# A minibinder interface on ribosomal protein S18-alanine N-acetyltransferase

The binder covers a largely β-sheet surface of bacterial ribosomal protein S18-alanine N-acetyltransferase, along with a nearby helix and loops. The first strand of this 94-residue minibinder pairs with a target strand, while its second helix lies across hydrophobic and charged side chains. All structures and binding effects described here are computed, not measured.

Target sequence: MTETNDVRIVPLSKEHLDEVVRIERASFSDPWTRGMFESELDVAARGYARAAVRAGKLVGYLFAVIIPDEAHLGNLAVRPDARRQGIARRLLGELLRDGRRSGVRRVTLEVRESNGSARNFYYRNDFIDIAIRKNYYRSPVEDAIVMYRILPEDPSE

Starting design: NNDDDDPVVIEIFIEENGRRRTFTFEIPEDDYRAVAIAAARELGIPEAERLNEPQLFGNLIIFMLKEFDRGDLDEASERINRFFEEARREHRRR

This is the structural model for those sequences.
């Protein structure tokens, strides 16, 4: 039995933000601010946000913006003590599935060049490198690797 | 600040006939936000000036990729450069 069997993926709302901020601060050297998370939720008809919940507790989250046939994955994180249990893959899977149904043909994201763990996760999920933004990240300064994945058109049956 | 920032440099990799081509774009640091906002507006994003940096950068990348989806790669690169120059010119008029 894996722990992901008791994890539920649900829409993320403002009531999750306190714990999102706590996980973010524990996970990244240059965390998003609360205001940045609020801004992602305020993208109304274009915003996509999901929470992974286990036993009533937030264990992971995903934020993306959908621009008709494109999606930009802005943030994906799992609480440190819940990692390597397939939660990130499930969160990503929800975005890919929901995106494909709504006409998304391409998903883009950025990661730090040095973040081998995240890059390997995305490579295993069929993303490839498509661009570099020099010195995008701060604290410390580092290049961003831009990755994308093409979603095949859902054939009409 | 007299600490002039290096330009924003974006290298995009486009596959053509099984071979990777690389296109490099430079945007002066002082012009970057205006260019990114213009690109977001071109994509139809409302209130683009309220977007945070990850949103602006993601939209800029999407804008550029959509140009490369349209026909000849060299012409797409030229269209992107003309768009950046036009957005920069408008910004500097203020």
């Amino acid at each position: 039995m894996t722990e992901t069997n008791d994890v539920r993926i649900v829409p993320l709302s403002k009531e999750h933000l306190d714990e999102v901020v706590r996980i973010e601060r524990a996970s990244f050297s240059d965390p998003w601010t609360r205001g940045m998370f609020e801004s992602e939720l305020d993208v109304a008809a274009r915003g996509y946000a999901r929470a992974a919940v286990r036993a009533g507790k937030l264990v992971g989250y995903l934020f993306a913006v959908i621009i008709p046939d494109e999606a930009h994955l802005g943030n994906l994180a799992v609480r440190p003590d819940a990692r390597r249990q397939g939660i990130a893959r499930r969160l990503l899977g929800e975005l890919l599935r929901d995106g494909r149904r709504s006409g998304v043909r391409r998903v883009t994201l950025e990661v730090r060049e040095s973040n081998g763990s995240a890059r390997n996760f995305y490579y295993r999920n069929d993303f490839i490198d498509i661009a570099i933004r020099k010195n995008y990240y701060r604290s410390p300064v580092e290049d961003a690797i831009v990755m994308y994945r093409i979603l095949p058109e859902d054939p009409s049956e | 600040n007299n600490d002039d920032d290096d330009p924003v440099v974006i290298e995009i990799f486009i596959e053509e006939n099984g071979r990777r081509r690389t296109f490099t774009f430079e945007i002066p640091e002082d012009d970057y936000r205006a260019v990114a906002i213009a690109a977001a507006r071109e994509l139809g994003i409302p209130e683009a000036e309220r977007l945070n940096e990850p949103q602006l950068f993601g939209n800029l990348i999407i804008f550029m990729l959509k140009e490369f989806d349209r026909g000849d790669l060299d012409e797409a690169s030229e269209r992107i450069n003309r768009f950046f120059e036009e957005a920069r010119r408008e910004h500097r008029r203020r």

Each trial modifies the incumbent, the best design so far. Residues belong to the binder unless assigned to the target.

## Trial 1

With p.Val9Arg, p.Ile10Lys and p.Ile61Val, the binder is predicted to be far poorer than the incumbent. Val9 originally pairs with the backbone of target Lys134, while Ile10 and helix 2's Ile61 only graze the target. The variant cannot be placed reliably. Adjacent positive charges may disturb strand 1 near target Arg133 and Lys134, but no swap is isolated.

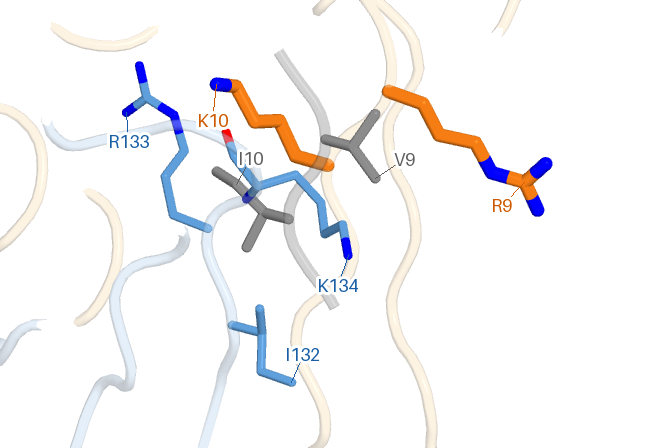
Swaps p.Val9Arg and p.Ile10Lys (old side chains gray, new orange), overlaid on the earlier pose beside target Ile132, Arg133 and Lys134 (blue). Here and below, any dashes link polar atoms that lie close in one sampled model; the discussion ignores those that don't recur across predictions.

## Trial 2

In brief, the prediction for p.Glu47Arg, p.Asn52His and p.Glu53Asp is much worse. Loop residues 47 and 52 make little contact, whereas helix 2's Glu53 forms a salt bridge with target Arg133. Shorter aspartate might not reach, although no dependable model emerges to check this.

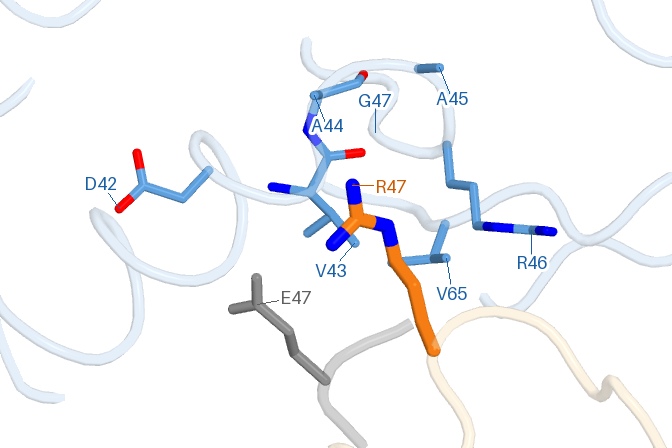
Swap p.Glu47Arg, overlaid on the earlier pose near target Asp42, Arg46 and Val65.

## Trial 3

Swap p.Val8Trp brings no appreciable change in predicted binding. Either strand 1 side chain rests against target Arg133. That arginine loses its contacts with helix 1's Tyr32 and its salt bridge to Glu53, at no evident net cost.

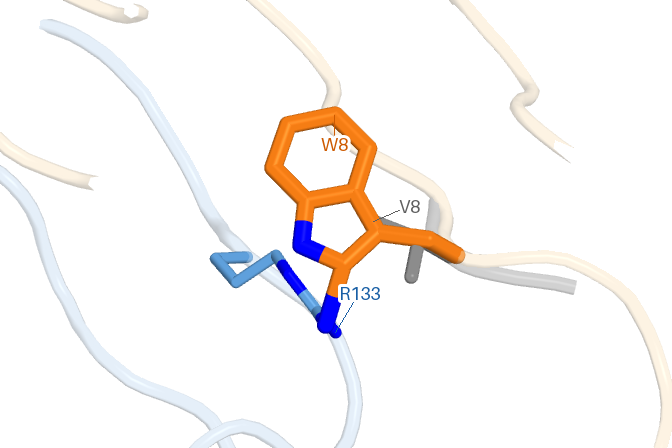
Swap p.Val8Trp beside target Arg133.

## Trial 4

With p.Phe13Tyr, modelled binding holds steady. This strand 1 position keeps its backbone hydrogen bond to target Ile130, and both rings cover target Ile130, Ala131 and Ile132. The hydroxyl appears to add little.

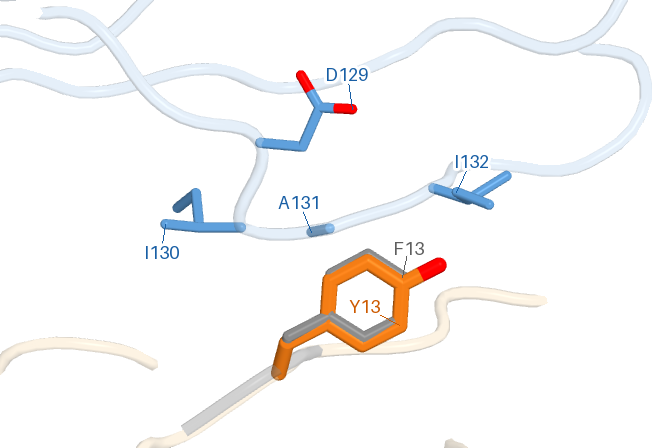
Swap p.Phe13Tyr beside target Ile130, Ala131 and Ile132.

## Trial 5

If p.Tyr32Phe, p.Phe57Tyr and p.Lys66Leu are applied, binding is expected to fall sharply. Position 32 releases target Arg133. In helix 2, position 57 loses target Glu110 and Val146, and position 66 forfeits salt bridges to target Asp69 and Glu70. New packing by Gln55 and Ile61 apparently fails to compensate.

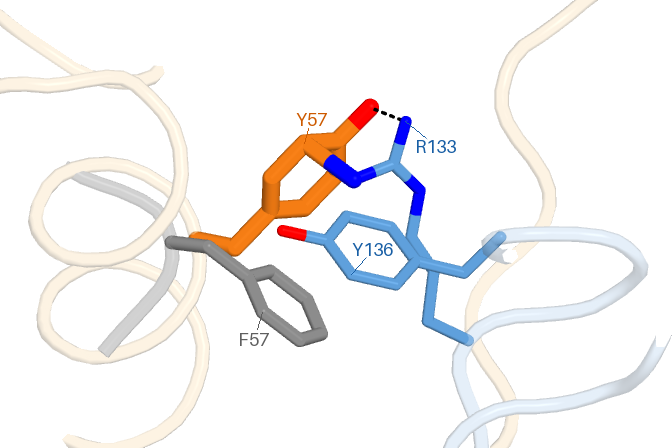
Swap p.Phe57Tyr near target Arg133 and Tyr136, with the old binder overlaid on the new pose.

## Trial 6

A binder carrying p.Val9Tyr, p.Pro46Asp and p.Lys66Asn is predicted to be far poorer than the incumbent. Position 9 retains target Lys134, and loop position 46 still only brushes target Arg46. Asn66 trades both salt bridges for a hydrogen bond to target Arg106, making lost charge pairing a plausible but unisolated cause.

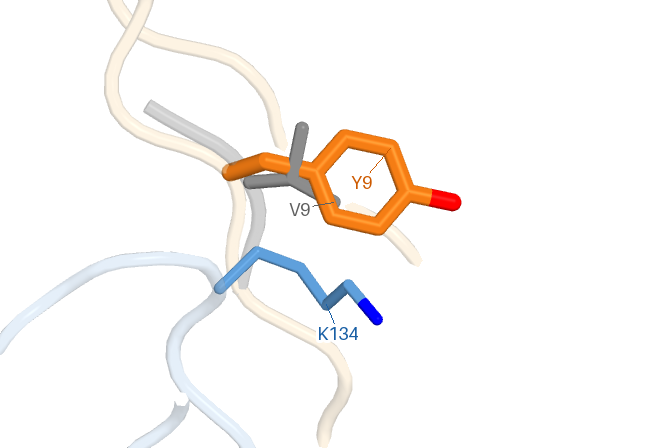
Swap p.Val9Tyr beside target Lys134.

## Trial 7

For p.Phe57Tyr alone, the computed verdict is much worse. The ring still meets target Glu110, Arg133, Tyr136 and Val146, but Tyr32 loses its hydrogen bond to target Arg133 and Glu53 leaves target Tyr136. These changes hardly explain so large a drop. Burying a hydroxyl at this site may be costly.

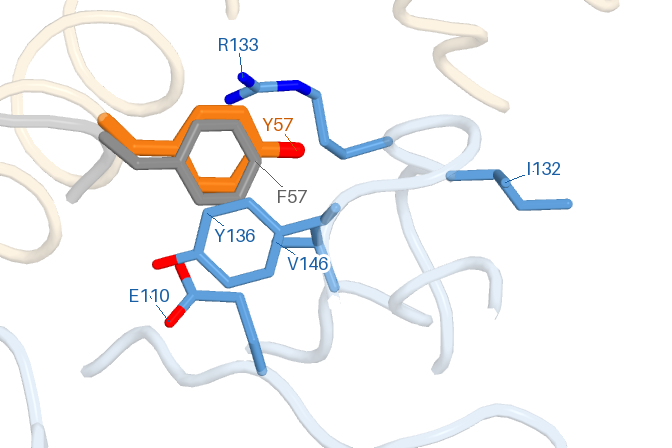
Swap p.Phe57Tyr among target Glu110, Arg133, Tyr136 and Val146.

## Trial 8

Swap p.Phe13Ile gives a worse predicted binder. Backbone pairing survives, but contact with target Ile132 disappears. The branched side chain probably cannot span the hydrophobic patch that phenylalanine and tyrosine both cover.

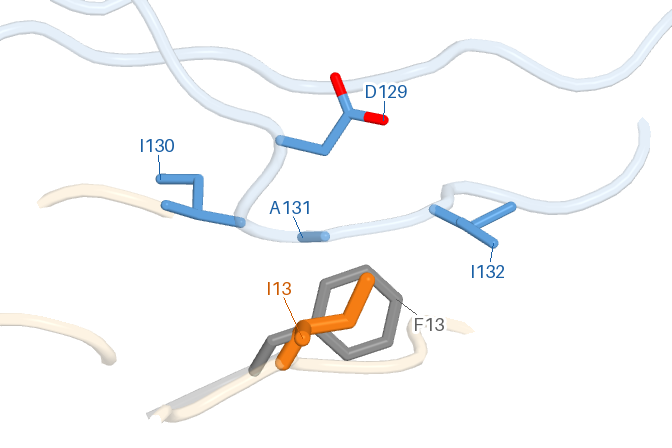
Swap p.Phe13Ile beside target Ile130, Ala131 and Ile132.

## Trial 9

With p.Glu11Asp, p.Glu53Met and p.Phe57Lys, modelled binding weakens greatly. In strand 1, Asp11 preserves backbone pairing with target Ile132. Met53 loses the salt bridge to target Arg133, and Lys57 makes a backbone hydrogen bond with that residue but packs against target Tyr136 alone. Removing an acid and a ring beside an arginine is plausibly costly, though the effects cannot be separated.

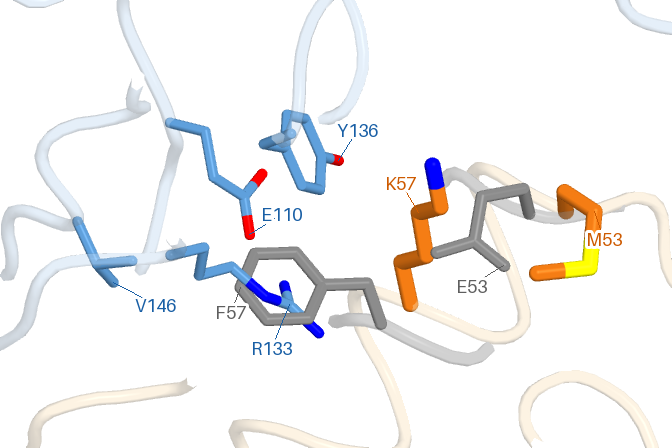
Swaps p.Phe57Lys and p.Glu53Met near target Glu110, Arg133, Tyr136 and Val146.

## Trial 10

If p.Pro54Tyr is applied, binding is expected to rise. Near the start of helix 2, Pro54 touches target Trp32 and Met36. Tyrosine keeps both and reaches target Tyr136, which Glu53 releases. The larger ring probably covers this aromatic and hydrophobic surface more fully. This variant becomes the incumbent.

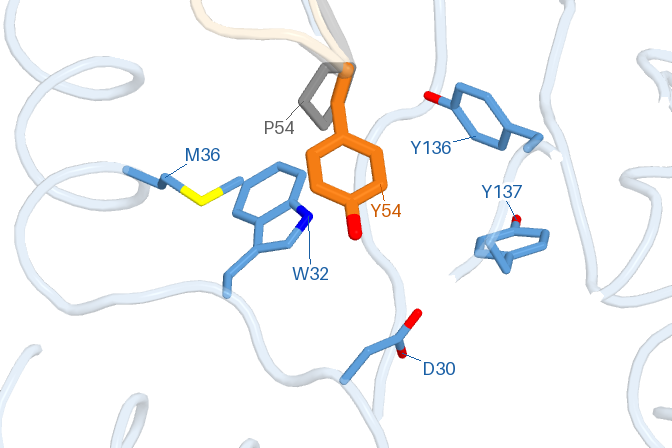
Swap p.Pro54Tyr among target Trp32, Met36 and Tyr136.

## Trial 11

Adding p.Glu11Tyr, p.Gly58Pro and p.Ile61Met gives a binder predicted to surpass the incumbent. Tyr11 keeps its backbone pairing and adds packing against target Ile132 and Lys134. In helix 2, Pro58 settles against target His72, which glycine scarcely reaches, and Met61 contacts target Ala131 as well as Val146.

Elsewhere, Gln55 gains a hydrogen bond to target Ser39, Glu53 regains target Tyr136, and Tyr54 loses target Trp32. Broader packing may explain the gain, but no single swap can be credited. All three pass into the new incumbent.

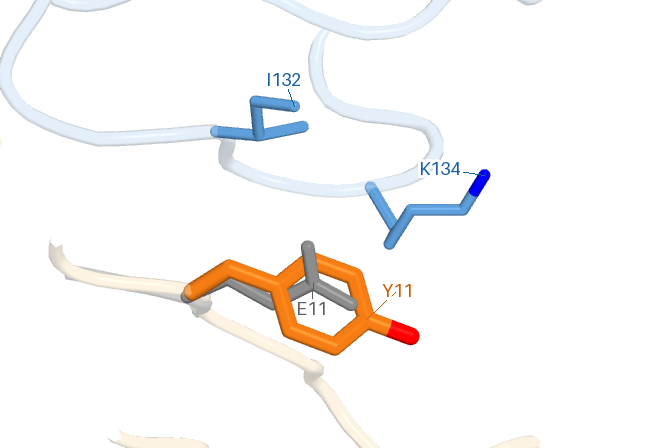
Swap p.Glu11Tyr beside target Ile132 and Lys134.

## Trial 12

In a word, the prediction for p.Pro58Thr is worse. Threonine keeps contact with target His72 and adds a hydrogen bond to it. However, Gly44 loses its backbone hydrogen bond to target Arg46, Glu53 leaves target Tyr136, and Met61 leaves target Val146. Proline's rigidity may help seat the helix.

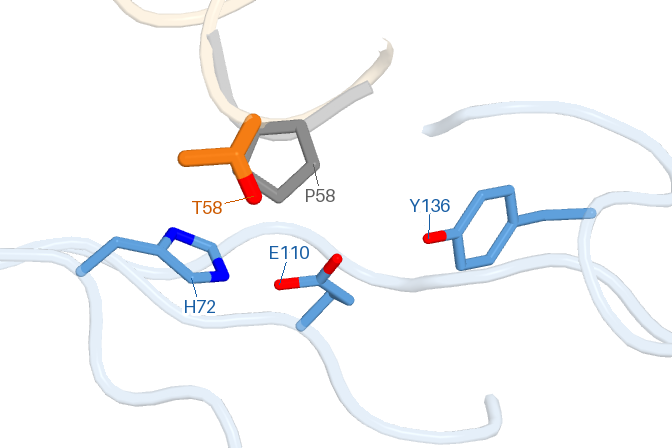
Swap p.Pro58Thr near target His72, Glu110 and Tyr136.

## Trial 13

Together, p.Phe13Tyr, p.Gln55Asp and p.Leu65Gln give a far worse predicted binder. Tyr13 keeps its contacts and is neutral alone in trial 4, which points toward the helix 2 swaps. Asp55 exchanges hydrogen bonds to target Ser39 and Glu40 for likely repulsion from that glutamate. Gln65 touches target Ile130, whereas leucine lies against target Arg106. Gly44 and Ile45 also lose target Arg46.

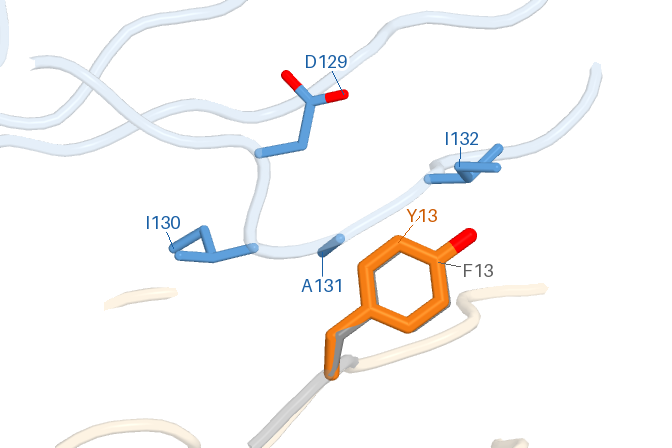
Swap p.Phe13Tyr near target Asp129 through Ile132.

## Trial 14

With p.Leu43Met, computed binding is essentially unchanged. Both side chains only skim target Ile67 from helix 1, consistent with a peripheral position.

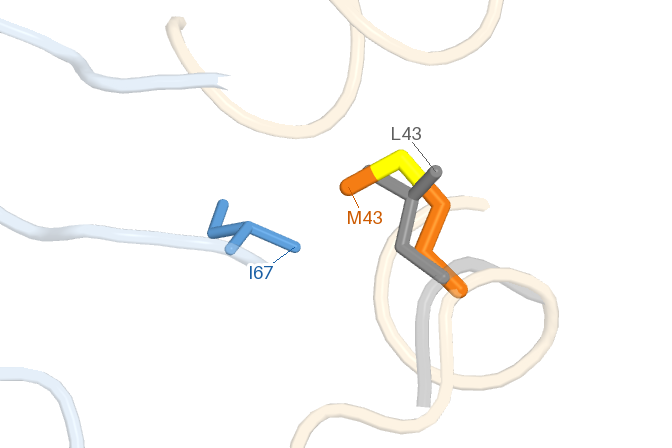
Swap p.Leu43Met beside target Ile67.

## Trial 15

If p.Arg20Ile, p.Tyr54Lys and p.Leu65Asn are applied, binding is expected to fall. Position 20, in strand 2, makes no lasting target contact either way. Lys54 still touches target Met36 and Tyr136, while the polar Asn65 largely withdraws from target Arg106. Loss of the ring, the leucine packing or both could contribute.

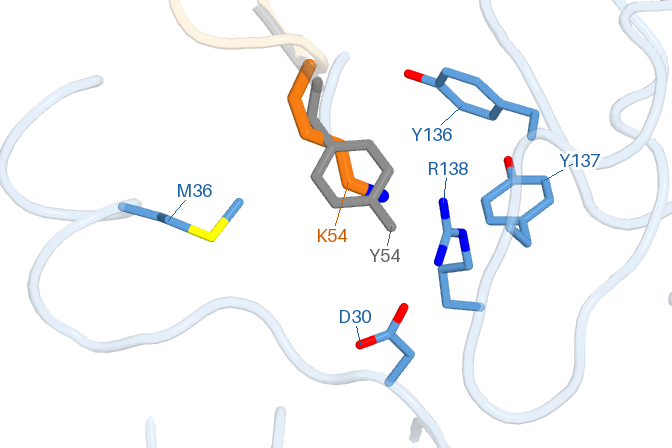
Swap p.Tyr54Lys near target Met36, Tyr136 and Arg138.

## Trial 16

A binder carrying p.Ile14Met is predicted to be on par with the incumbent. Either strand 1 residue makes only glancing contact with target Ile130, so the longer chain appears to gain nothing.

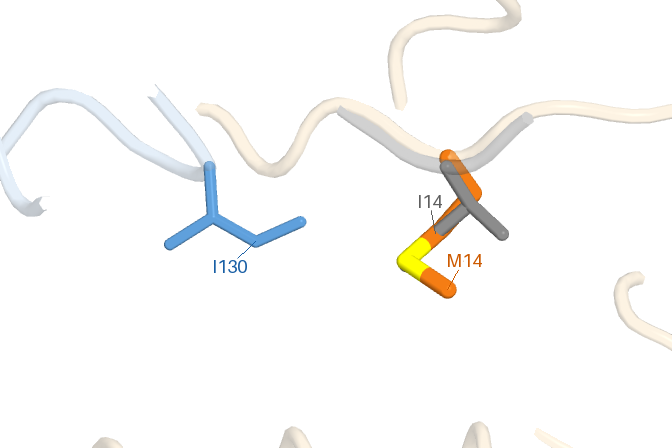
Swap p.Ile14Met beside target Ile130.

## Trial 17

The computed effect of p.Ile10Val is, in a word, neutral. Both β-branched residues suit a strand and lightly touch target Ile132 and Arg133, with valine also grazing target Ala131. The incumbent stays.

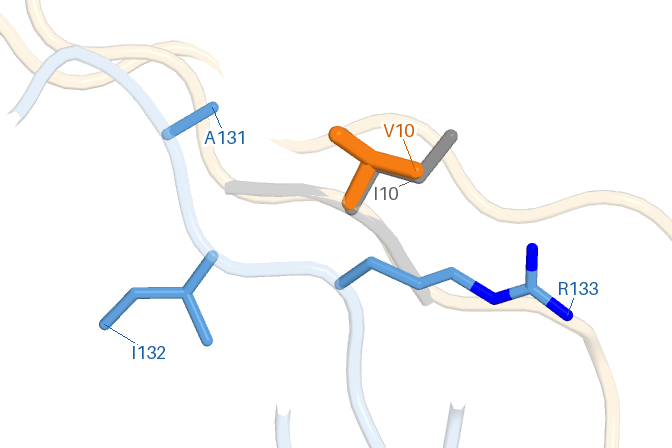
Swap p.Ile10Val near target Ala131, Ile132 and Arg133.

## The final design and the target's preferences

The best design comes from trial 11 and carries p.Glu11Tyr, p.Pro54Tyr, p.Gly58Pro and p.Ile61Met. It is predicted to bind far better than the start, with a confidently modelled interface.

Final design: NNDDDDPVVIYIFIEENGRRRTFTFEIPEDDYRAVAIAAARELGIPEAERLNEYQLFPNLMIFMLKEFDRGDLDEASERINRFFEEARREHRRR

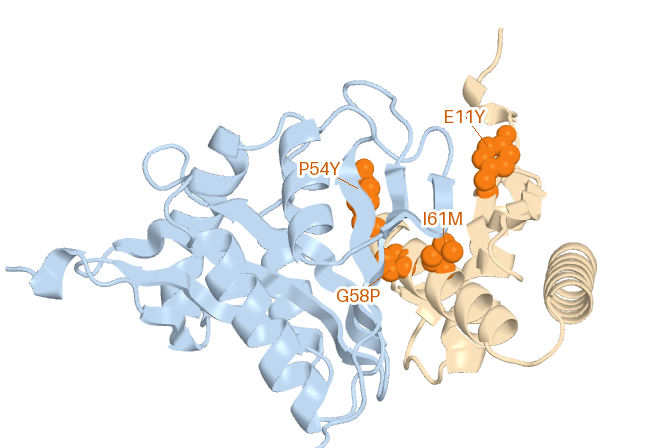
The whole final complex, with the target pale blue, the binder pale orange and side chains that differ from the start as orange spheres.

Along strand 1, the predictions favor backbone pairing of positions 9, 11 and 13 with target Lys134, Ile132 and Ile130, and an aromatic ring at 13. In helix 2, they favor tyrosine at 54 against target Met36 and Tyr136, phenylalanine at 57, and proline at 58 against target His72. Tyr11 and Met61 extend the packing, but are supported only in combination with Pro58.

Around this core, the favored designs keep acidic Glu53 by target Arg133, neutral Gln55 by target Glu40, hydrophobic Leu65 against target Arg106, and basic Lys66 by target Asp69 and Glu70, although this evidence comes from combined swaps. The swaps tried singly at 8, 10, 14 and 43 make little difference. The predictions disfavor tyrosine at 57, isoleucine at 13 and threonine at 58 and, less certainly, an acid at 55, a polar residue at 65 or loss of the positive charge at 66.